# A minibinder against Arabidopsis Nudix hydrolase 27

The surface covered by this binder lies on the Nudix hydrolase domain of chloroplastic Nudix hydrolase 27 from Arabidopsis thaliana. It takes in a helix bearing a tryptophan and lysines, a neighbouring stretch of aromatic and aliphatic side chains, a glutamate-rich helix and several loops. The 72-residue minibinder met it mainly with its fourth and fifth helices. All structures and outcomes described here are computed predictions, and none has been checked by experiment.

Target sequence: GYRKNVGICLVSPCRKIFTASKIHIPDTWQMPQGGADEGEDLRNAAFRELREETGVTSAEFIAEIPNWLTYDFPREVKDKLNRKWRTSYKGQAQKWFLFKFTGKEEEINLLGDGTAKPEFKVWSWMLPEQVIEHAVYFKRPVYEHVIK

Starting binder: MDEEEILRVFREAGFNEKEIRRLPFILQSEVVRRLERISGRISPELYERALAYSRGRQKQAFRREGLDIYLL

The two are predicted to dock like this:
């Protein structure tokens, strides 16, 4: 099966896309994403992940991207994850949500809402083509579908 | 609250001490299933904090195992 995940495409009024770079993996840029809890409404999960990771709450739901988008794990990653967590995941299945940022940039706080340790060290508003260019190779097909 | 209060919630939900020590390696779907059984006996705030705690512990384990770029 696939591990269920939500992704957030947060767009500024200037049509740029929110991205952030991970603390522990240099030069990795991504849009916010995270696991959905069992039974959790997926739109609520996306909003929660956005708040938890970036502190943003001034976001307006625009659309749900219609299809689940998947990527498979490399064999080494799949074997480690499945062994240690005693599961049988092939990869992640992501449901993506488009939000419009309606707040001031001062609201953005990568310490998040205080419920978890920070995931990101720096954020940026990027043009759509920049988001694709900076994405890790195995996420690019997903990102191309989300952004188009 | 503090971590002790949250751990009491996990014990009430039926997690033994071994499971609590290994909480980062228990799937979130299993955590939700067990916590839901007692959700009517604790405040909604405490329920949500317990869920956030388990998510945080799992994220840390993913990072330690080198999995975060693939899952987070």
């Amino acid at each position: 099966g696939y591990r269920k995940n939500v992704g957030i495409c947060l767009v500024s009024p200037c049509r740029k896309i929110f991205t952030a770079s991970k603390i522990h993996i240099p030069d990795t840029w991504q849009m916010p994403q995270g696991g959905a809890d069992e039974g959790e409404d997926l739109r609520n999960a996306a909003f929660r992940e956005l708040r938890e990771e970036t502190g943003v709450t001034s976001a307006e739901f625009i659309a749900e991207i219609p299809n689940w988008l998947t990527y498979d794990f490399p064999r080494e990653v799949k074997d480690k994850l499945n062994r240690k967590w005693r599961t049988s995941y092939k990869g992640q299945a992501q449901k993506w949500f488009l939000f419009k940022f309606t707040g001031k940039e001062e609201e953005i706080n990568l310490l998040g809402d205080g419920t978890a340790k920070p995931e990101f060290k720096v954020w940026s508003w990027m043009l759509p083509e920049q988001v694709i260019e900076h994405a890790v190779y195995f996420k690019r097909p997903v990102y191309e579908h989300v952004i188009k | 609250m503090d971590e002790e209060e949250i751990l009491r919630v996990f014990r009430e939900a039926g997690f033994n001490e071994k499971e609590i020590r290994r909480l980062p390696f228990i799937l979130q779907s299993e955590v939700v299933r067990r916590l839901e059984r007692i959700s009517g006996r604790i405040s909604p705030e405490l329920y949500e904090r317990a869920l956030a705690y388990s998510r945080g512990r799992q994220k840390q384990a993913f990072r330690r195992e080198g999995l975060d770029i693939y899952l987070l």

Each variant was made from, and compared with, the best design up to that point, called the parent sequence. Mutations always refer to the binder.

## The tryptophan helix, the acidic patch and nearby loops

The interaction made by the K59→G/L67→I variant was predicted to lose a great deal of strength against the parent sequence, and no reliable bound arrangement emerged. In the binder's fourth helix, K59 had formed salt bridges with target E49 and E53, while L67, in the fifth, lay against target V77, K80, L81 and W85. Glycine removes the charge and loosens helices, and isoleucine branches closer to the backbone than leucine, so either mutation could have been responsible.

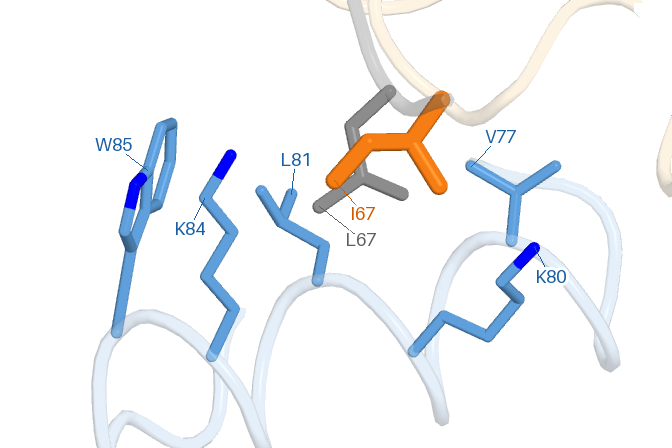
L67→I beside target V77, K80, L81, K84 and W85, with the old side chain gray, the new one orange and target residues blue. Only one of the repeated predictions is pictured each time, with dashes for its possible hydrogen bonds; the text counts only contacts that most of the models share.

The likely effect of E65→H was much weaker binding, again without a dependable model of the complex. From helix 4, E65 had made a salt bridge with target K84, rested against K84 and W85, and hydrogen-bonded through its backbone to K80. Histidine probably reproduced neither the charge nor the shape that suited this spot.

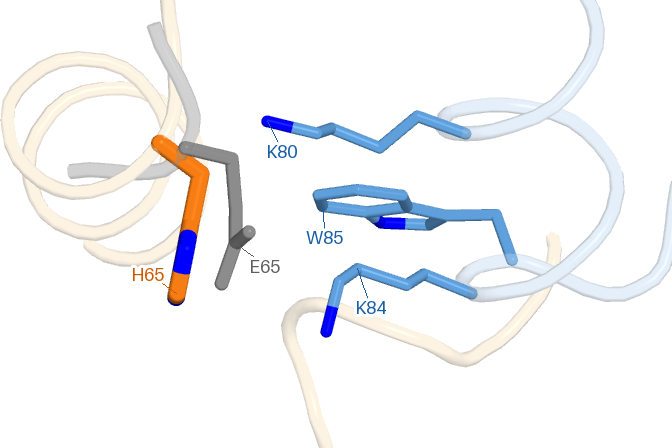
E65→H, laid onto the earlier design's pose, with target K80, K84 and W85.

With A61→K, the binder was predicted to hold the target far less strongly and could not be placed with confidence. A61, also in helix 4, had touched target W85. A long, charged lysine may have been hard to accommodate where a methyl group had sufficed.

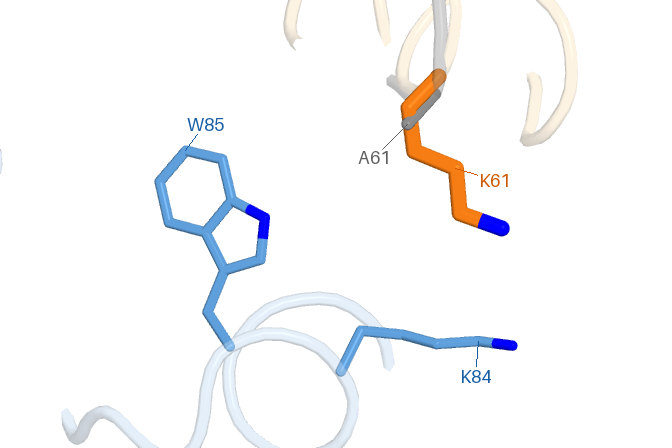
A61→K with target K84 and W85.

For V32→F/R55→Y, predicted affinity was far lower than for the parent sequence, and the binding mode was uncertain. Binder V32, in helix 3, had contacted target D37 and E38. Binder R55, in helix 4, had paired with target D37 and E52 while lying against the like-charged R48. Lost charge pairing or added aromatic bulk could each explain the result.

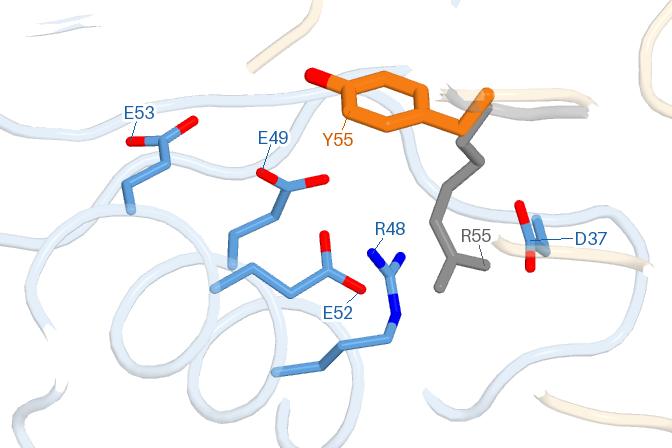
R55→Y, laid onto the earlier design's pose, with target D37, R48, E49, E52 and E53.

Carrying R55→Y/I69→S, the binder was expected to fall far short of the parent sequence, with no trustworthy pose. Binder I69, in helix 5, had nestled against target K22, I25, T28 and F138, and serine offers little nonpolar surface in its place. Both variants containing R55→Y fared badly, which cast suspicion on that mutation, but neither isolated it.

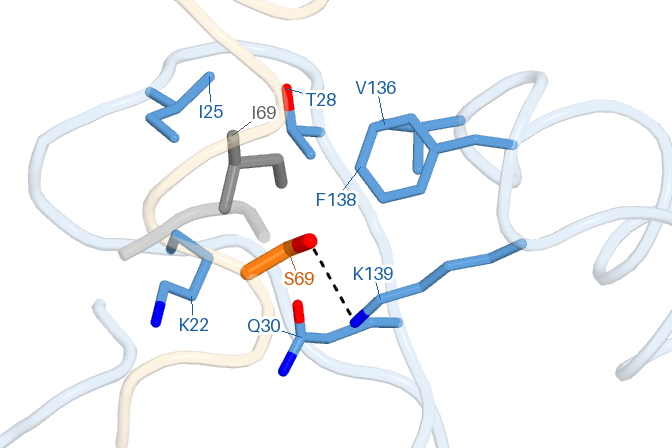
I69→S with target K22, I25, T28, Q30, V136, F138 and K139.

The E65→D variant was dropped, with far poorer predicted binding and no settled placement on the target. Aspartate keeps the negative charge but is a methylene shorter and less favorable in a helix. Charge alone therefore seemed insufficient, and glutamate's reach toward target K84 and W85 may have mattered.

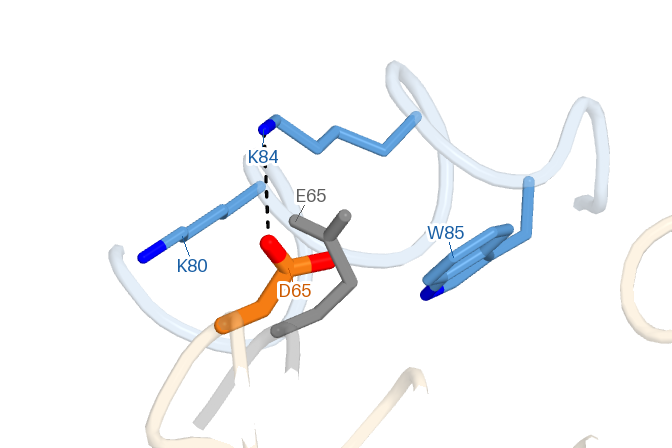
E65→D with target K80, K84 and W85.

## The contact with target K117

The interaction made by the Q60→R variant kept about the predicted strength of the parent sequence. Binder Q60, in helix 4, had leaned on the target's loop residue K117, and arginine did likewise despite bringing a positive charge close to the lysine.

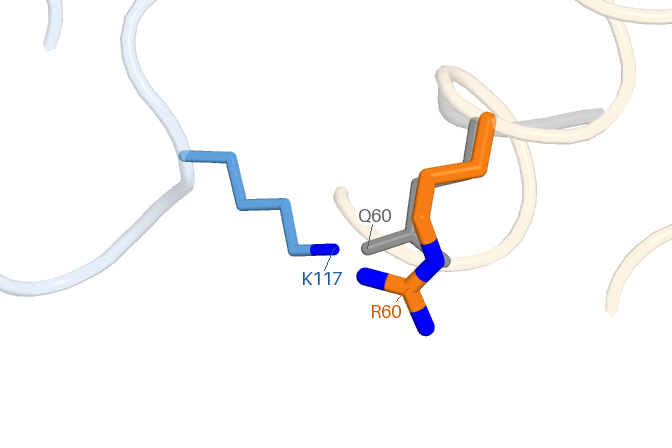
Q60→R with target K117.

The likely effect of Q60→E was binding neither stronger nor weaker. Glutamate also lay against target K117, without forming a salt bridge. This contact thus appeared largely indifferent to charge, and the starting design remained the parent sequence.

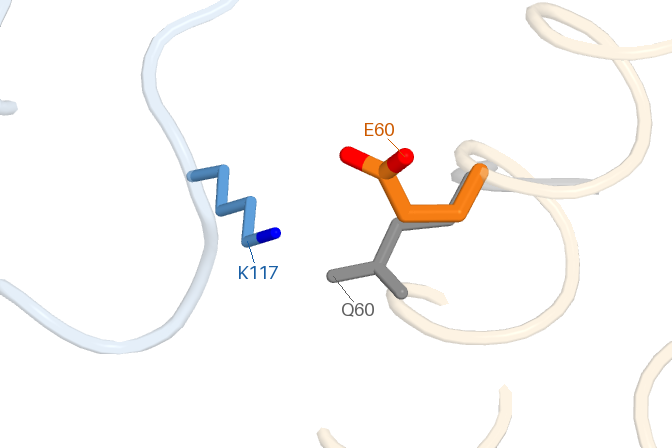
Q60→E with target K117.

## The binder's C-terminus and the loops around the site

With L72→N, the binder was predicted to hold the target more strongly, and this became the parent sequence. The terminal residue kept its backbone hydrogen bond to target Q30, while binder R63 gained a hydrogen bond to the backbone of target P118. A polar side chain may suit a position where leucine had found no packing partner, though the local contacts did not explain the gain.

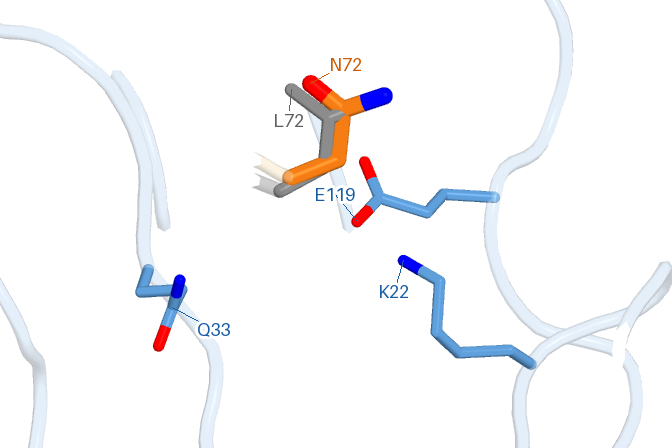
L72→N with target K22, Q33 and E119.

For Q28→R/I69→L, predicted affinity was higher than for the parent sequence, and both mutations were carried forward. In binder helix 3, R28 turned a hydrogen bond with target D37 into a salt bridge. Binder L69 stayed against target I25 and F138 but gave up the contact with T28 and the backbone hydrogen bond to K139.

Elsewhere, binder Q58 gained a hydrogen bond to target R3, binder L27 withdrew from target W85 and T87, and the bond from binder R63 to target P118 disappeared. The new salt bridge was a plausible source of the gain, but neither mutation was tried alone.

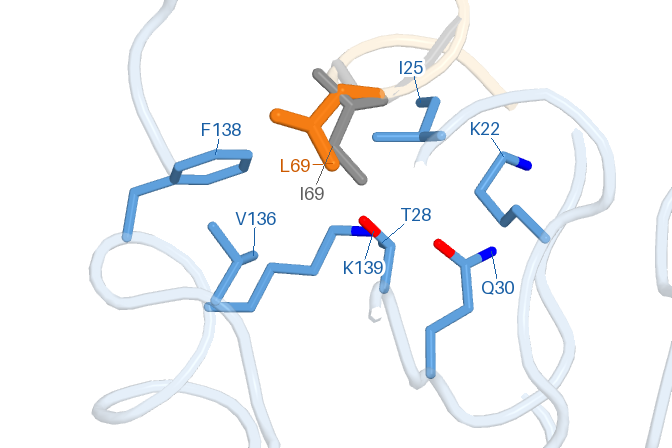
I69→L with target K22, I25, T28, Q30, V136, F138 and K139.

Carrying L27→M/F62→E, the binder was expected to underperform the parent sequence. Binder L27, in a loop, had only grazed target T87, and methionine made no lasting contact. In helix 4, F62 had lain against target R3 and W85, whereas glutamate formed a salt bridge with R3 and still touched W85. The binder's last residues gained backbone hydrogen bonds, but its Q58 lost target R3 and its D68 left target I25. The new charge pair may have been a poor exchange for the aromatic ring, although the methionine could also have contributed.

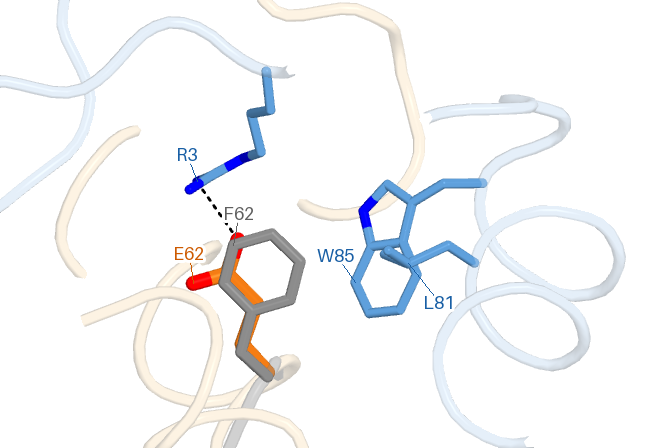
F62→E with target R3, L81 and W85.

The L71→A variant was set aside, its predicted binding being much weaker. From helix 5, L71 had packed against target R3, F73 and L81 and made a backbone hydrogen bond to R3. Alanine retained only the F73 contact. Nearby, binder E65 lost its packing on target W85, and binder L67 its packing on K80. New contacts from binder K59, F62 and R63 did not compensate, suggesting that leucine's bulk helped seat this whole region.

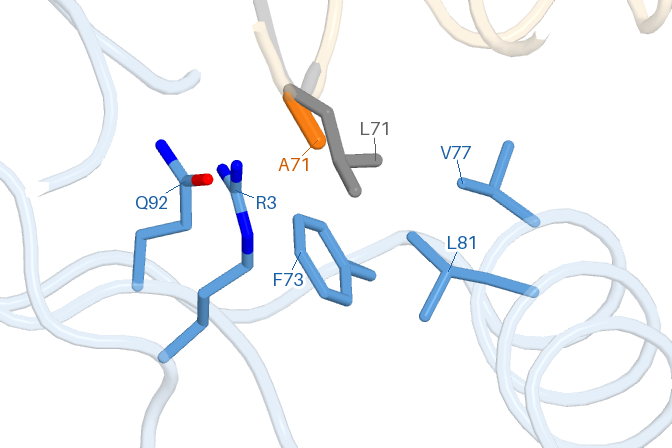
L71→A with target R3, F73, V77, L81 and Q92.

The interaction made by the G56→S variant gained predicted strength, making it the next parent sequence. Glycine, in binder helix 4, had scarcely reached target A116, whereas serine packed against it. The small side chain probably filled a gap and may also have steadied the helix.

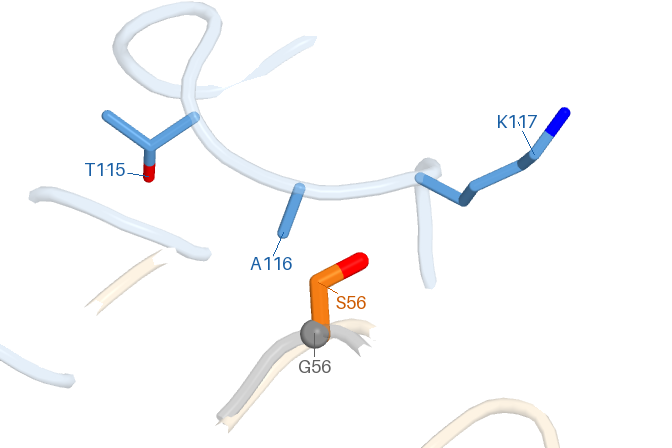
G56→S with target T115, A116 and K117.

## Around target W85 and F73

The likely effect of R8→E/F25→Y was little change in binding. Position 8, in binder helix 1, had no persistent target contact with either charge. In helix 2, tyrosine covered target K84 and W85 as phenylalanine had. Binder S56 gained a hydrogen bond to the backbone of target K117, without evident benefit.

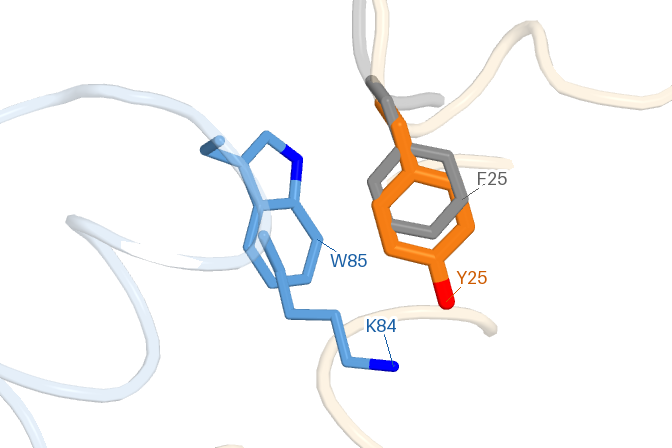
F25→Y, from the R8→E/F25→Y variant, with target K84 and W85.

With F25→Y alone, the binder was predicted to hold the target about as strongly as the parent sequence. The ring again met target K84 and W85, although binder Q58 lost its hydrogen bond to target R3. The added hydroxyl seemed tolerated but unhelpful, and phenylalanine was retained.

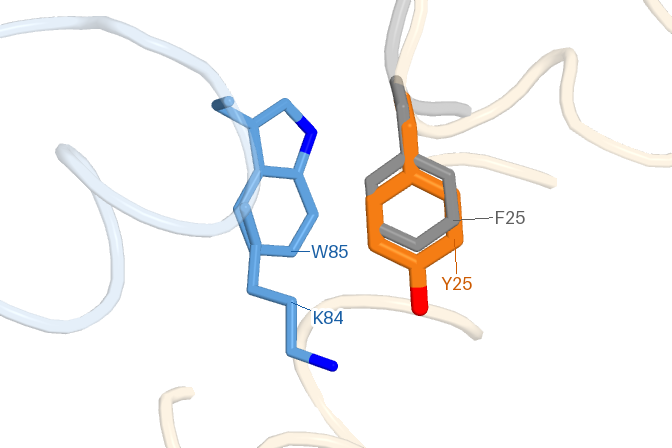
F25→Y alone, with target K84 and W85.

For E65→K, predicted affinity was lower than for the parent sequence, in which E65 now formed salt bridges with both target K80 and K84. Lysine kept the backbone hydrogen bond to K80 and the W85 contact, but lost the charge pairing and put a positive charge beside K84, probably an electrostatic penalty.

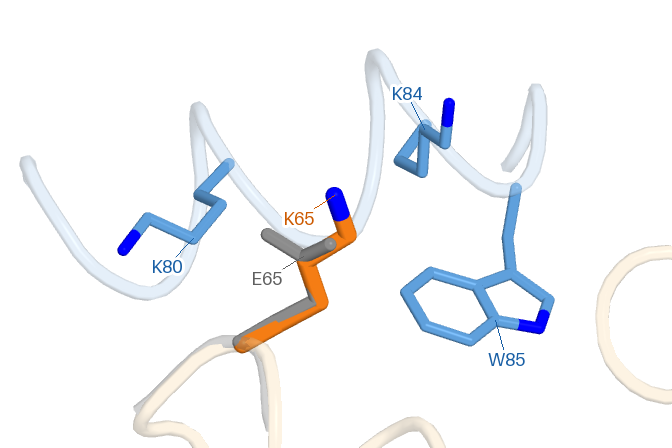
E65→K with target K80, K84 and W85.

Carrying E65→F, the binder was expected to trail the parent sequence. Phenylalanine preserved the backbone hydrogen bond and the packing on target K84 and W85, but could form no salt bridges. Binder F62 gained contact with target L81, while binder F25 lost K84. Taken together, the mutations at position 65 suggested a need for both glutamate's charge and its length. The larger losses with histidine and aspartate arose in an earlier parent sequence and were not directly comparable.

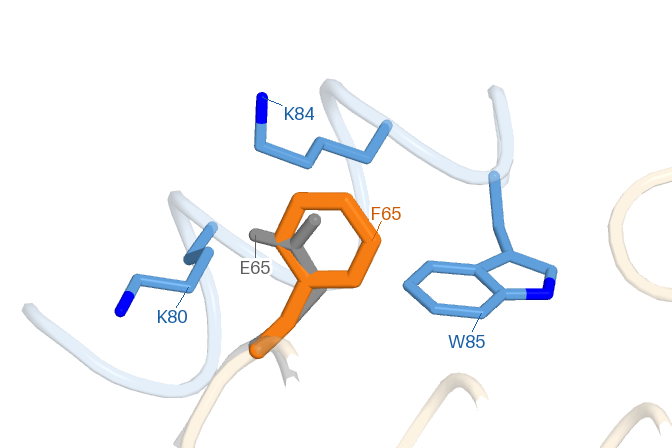
E65→F with target K80, K84 and W85.

The Y70→F variant was discarded, with far weaker predicted binding. The ring, in binder helix 5, still lay against target F73, P74, V77 and F138, and the hydrogen bond to target Y71 survived. The one to target Q92 was lost, as were binder L71's backbone bond to target R3, binder E65's salt bridge with K80 and binder F25's contact with K84. Binder R63 and N72 gained hydrogen bonds. The hydroxyl may have helped position the C-terminal end, since the retained ring contacts were not enough.

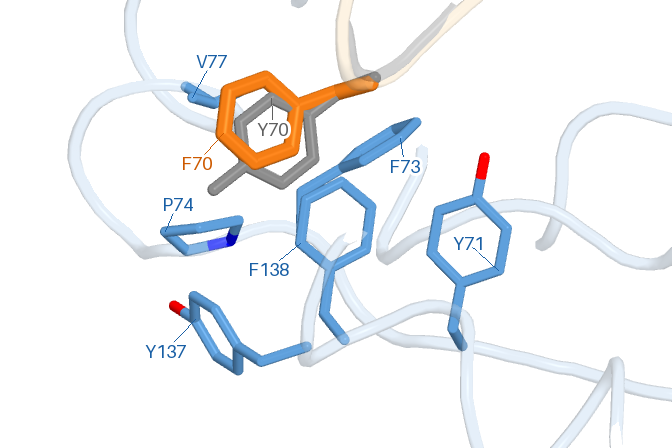
Y70→F with target Y71, F73, P74, V77, Y137 and F138.

## What this surface asks of a binder

The best design combined Q28→R, G56→S, I69→L and L72→N. It was predicted to bind far better than the starting design, with a confidently modelled interface.

Final binder: MDEEEILRVFREAGFNEKEIRRLPFILRSEVVRRLERISGRISPELYERALAYSRSRQKQAFRREGLDLYLN

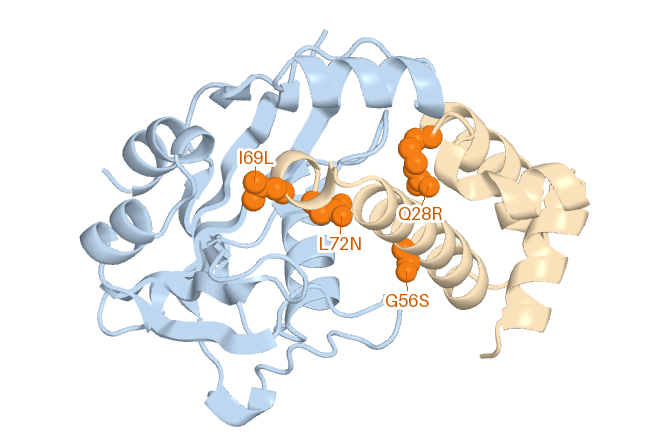
The final complex, with the target pale blue, the binder pale orange and the side chains that differ from the start as orange spheres.

The predictions favor a well-filled, largely nonpolar contact along the binder's C-terminal end. Most clearly, they call for tyrosine with its hydroxyl at 70 and leucine's bulk at 71, both against target F73. Around target W85, they favor a small residue at binder position 61, glutamate at 65 to reach the target's K80 and K84, and either phenylalanine or tyrosine at 25. Serine at 56, against target A116, and asparagine at 72 each improved predicted binding.

Other preferences rest on paired mutations and are less certain. These are binder R28, R55 and K59 facing the target's acidic D37, E49, E52 and E53, an aromatic ring at binder position 62, and leucines at 67 and 69.

Binder position 60 tolerated either charge, as apparently did position 8. The changes to avoid, on these predictions, are lysine at 61, shortening, neutralizing or reversing the charged side chain at 65, removing the hydroxyl at 70 and trimming 71 to alanine.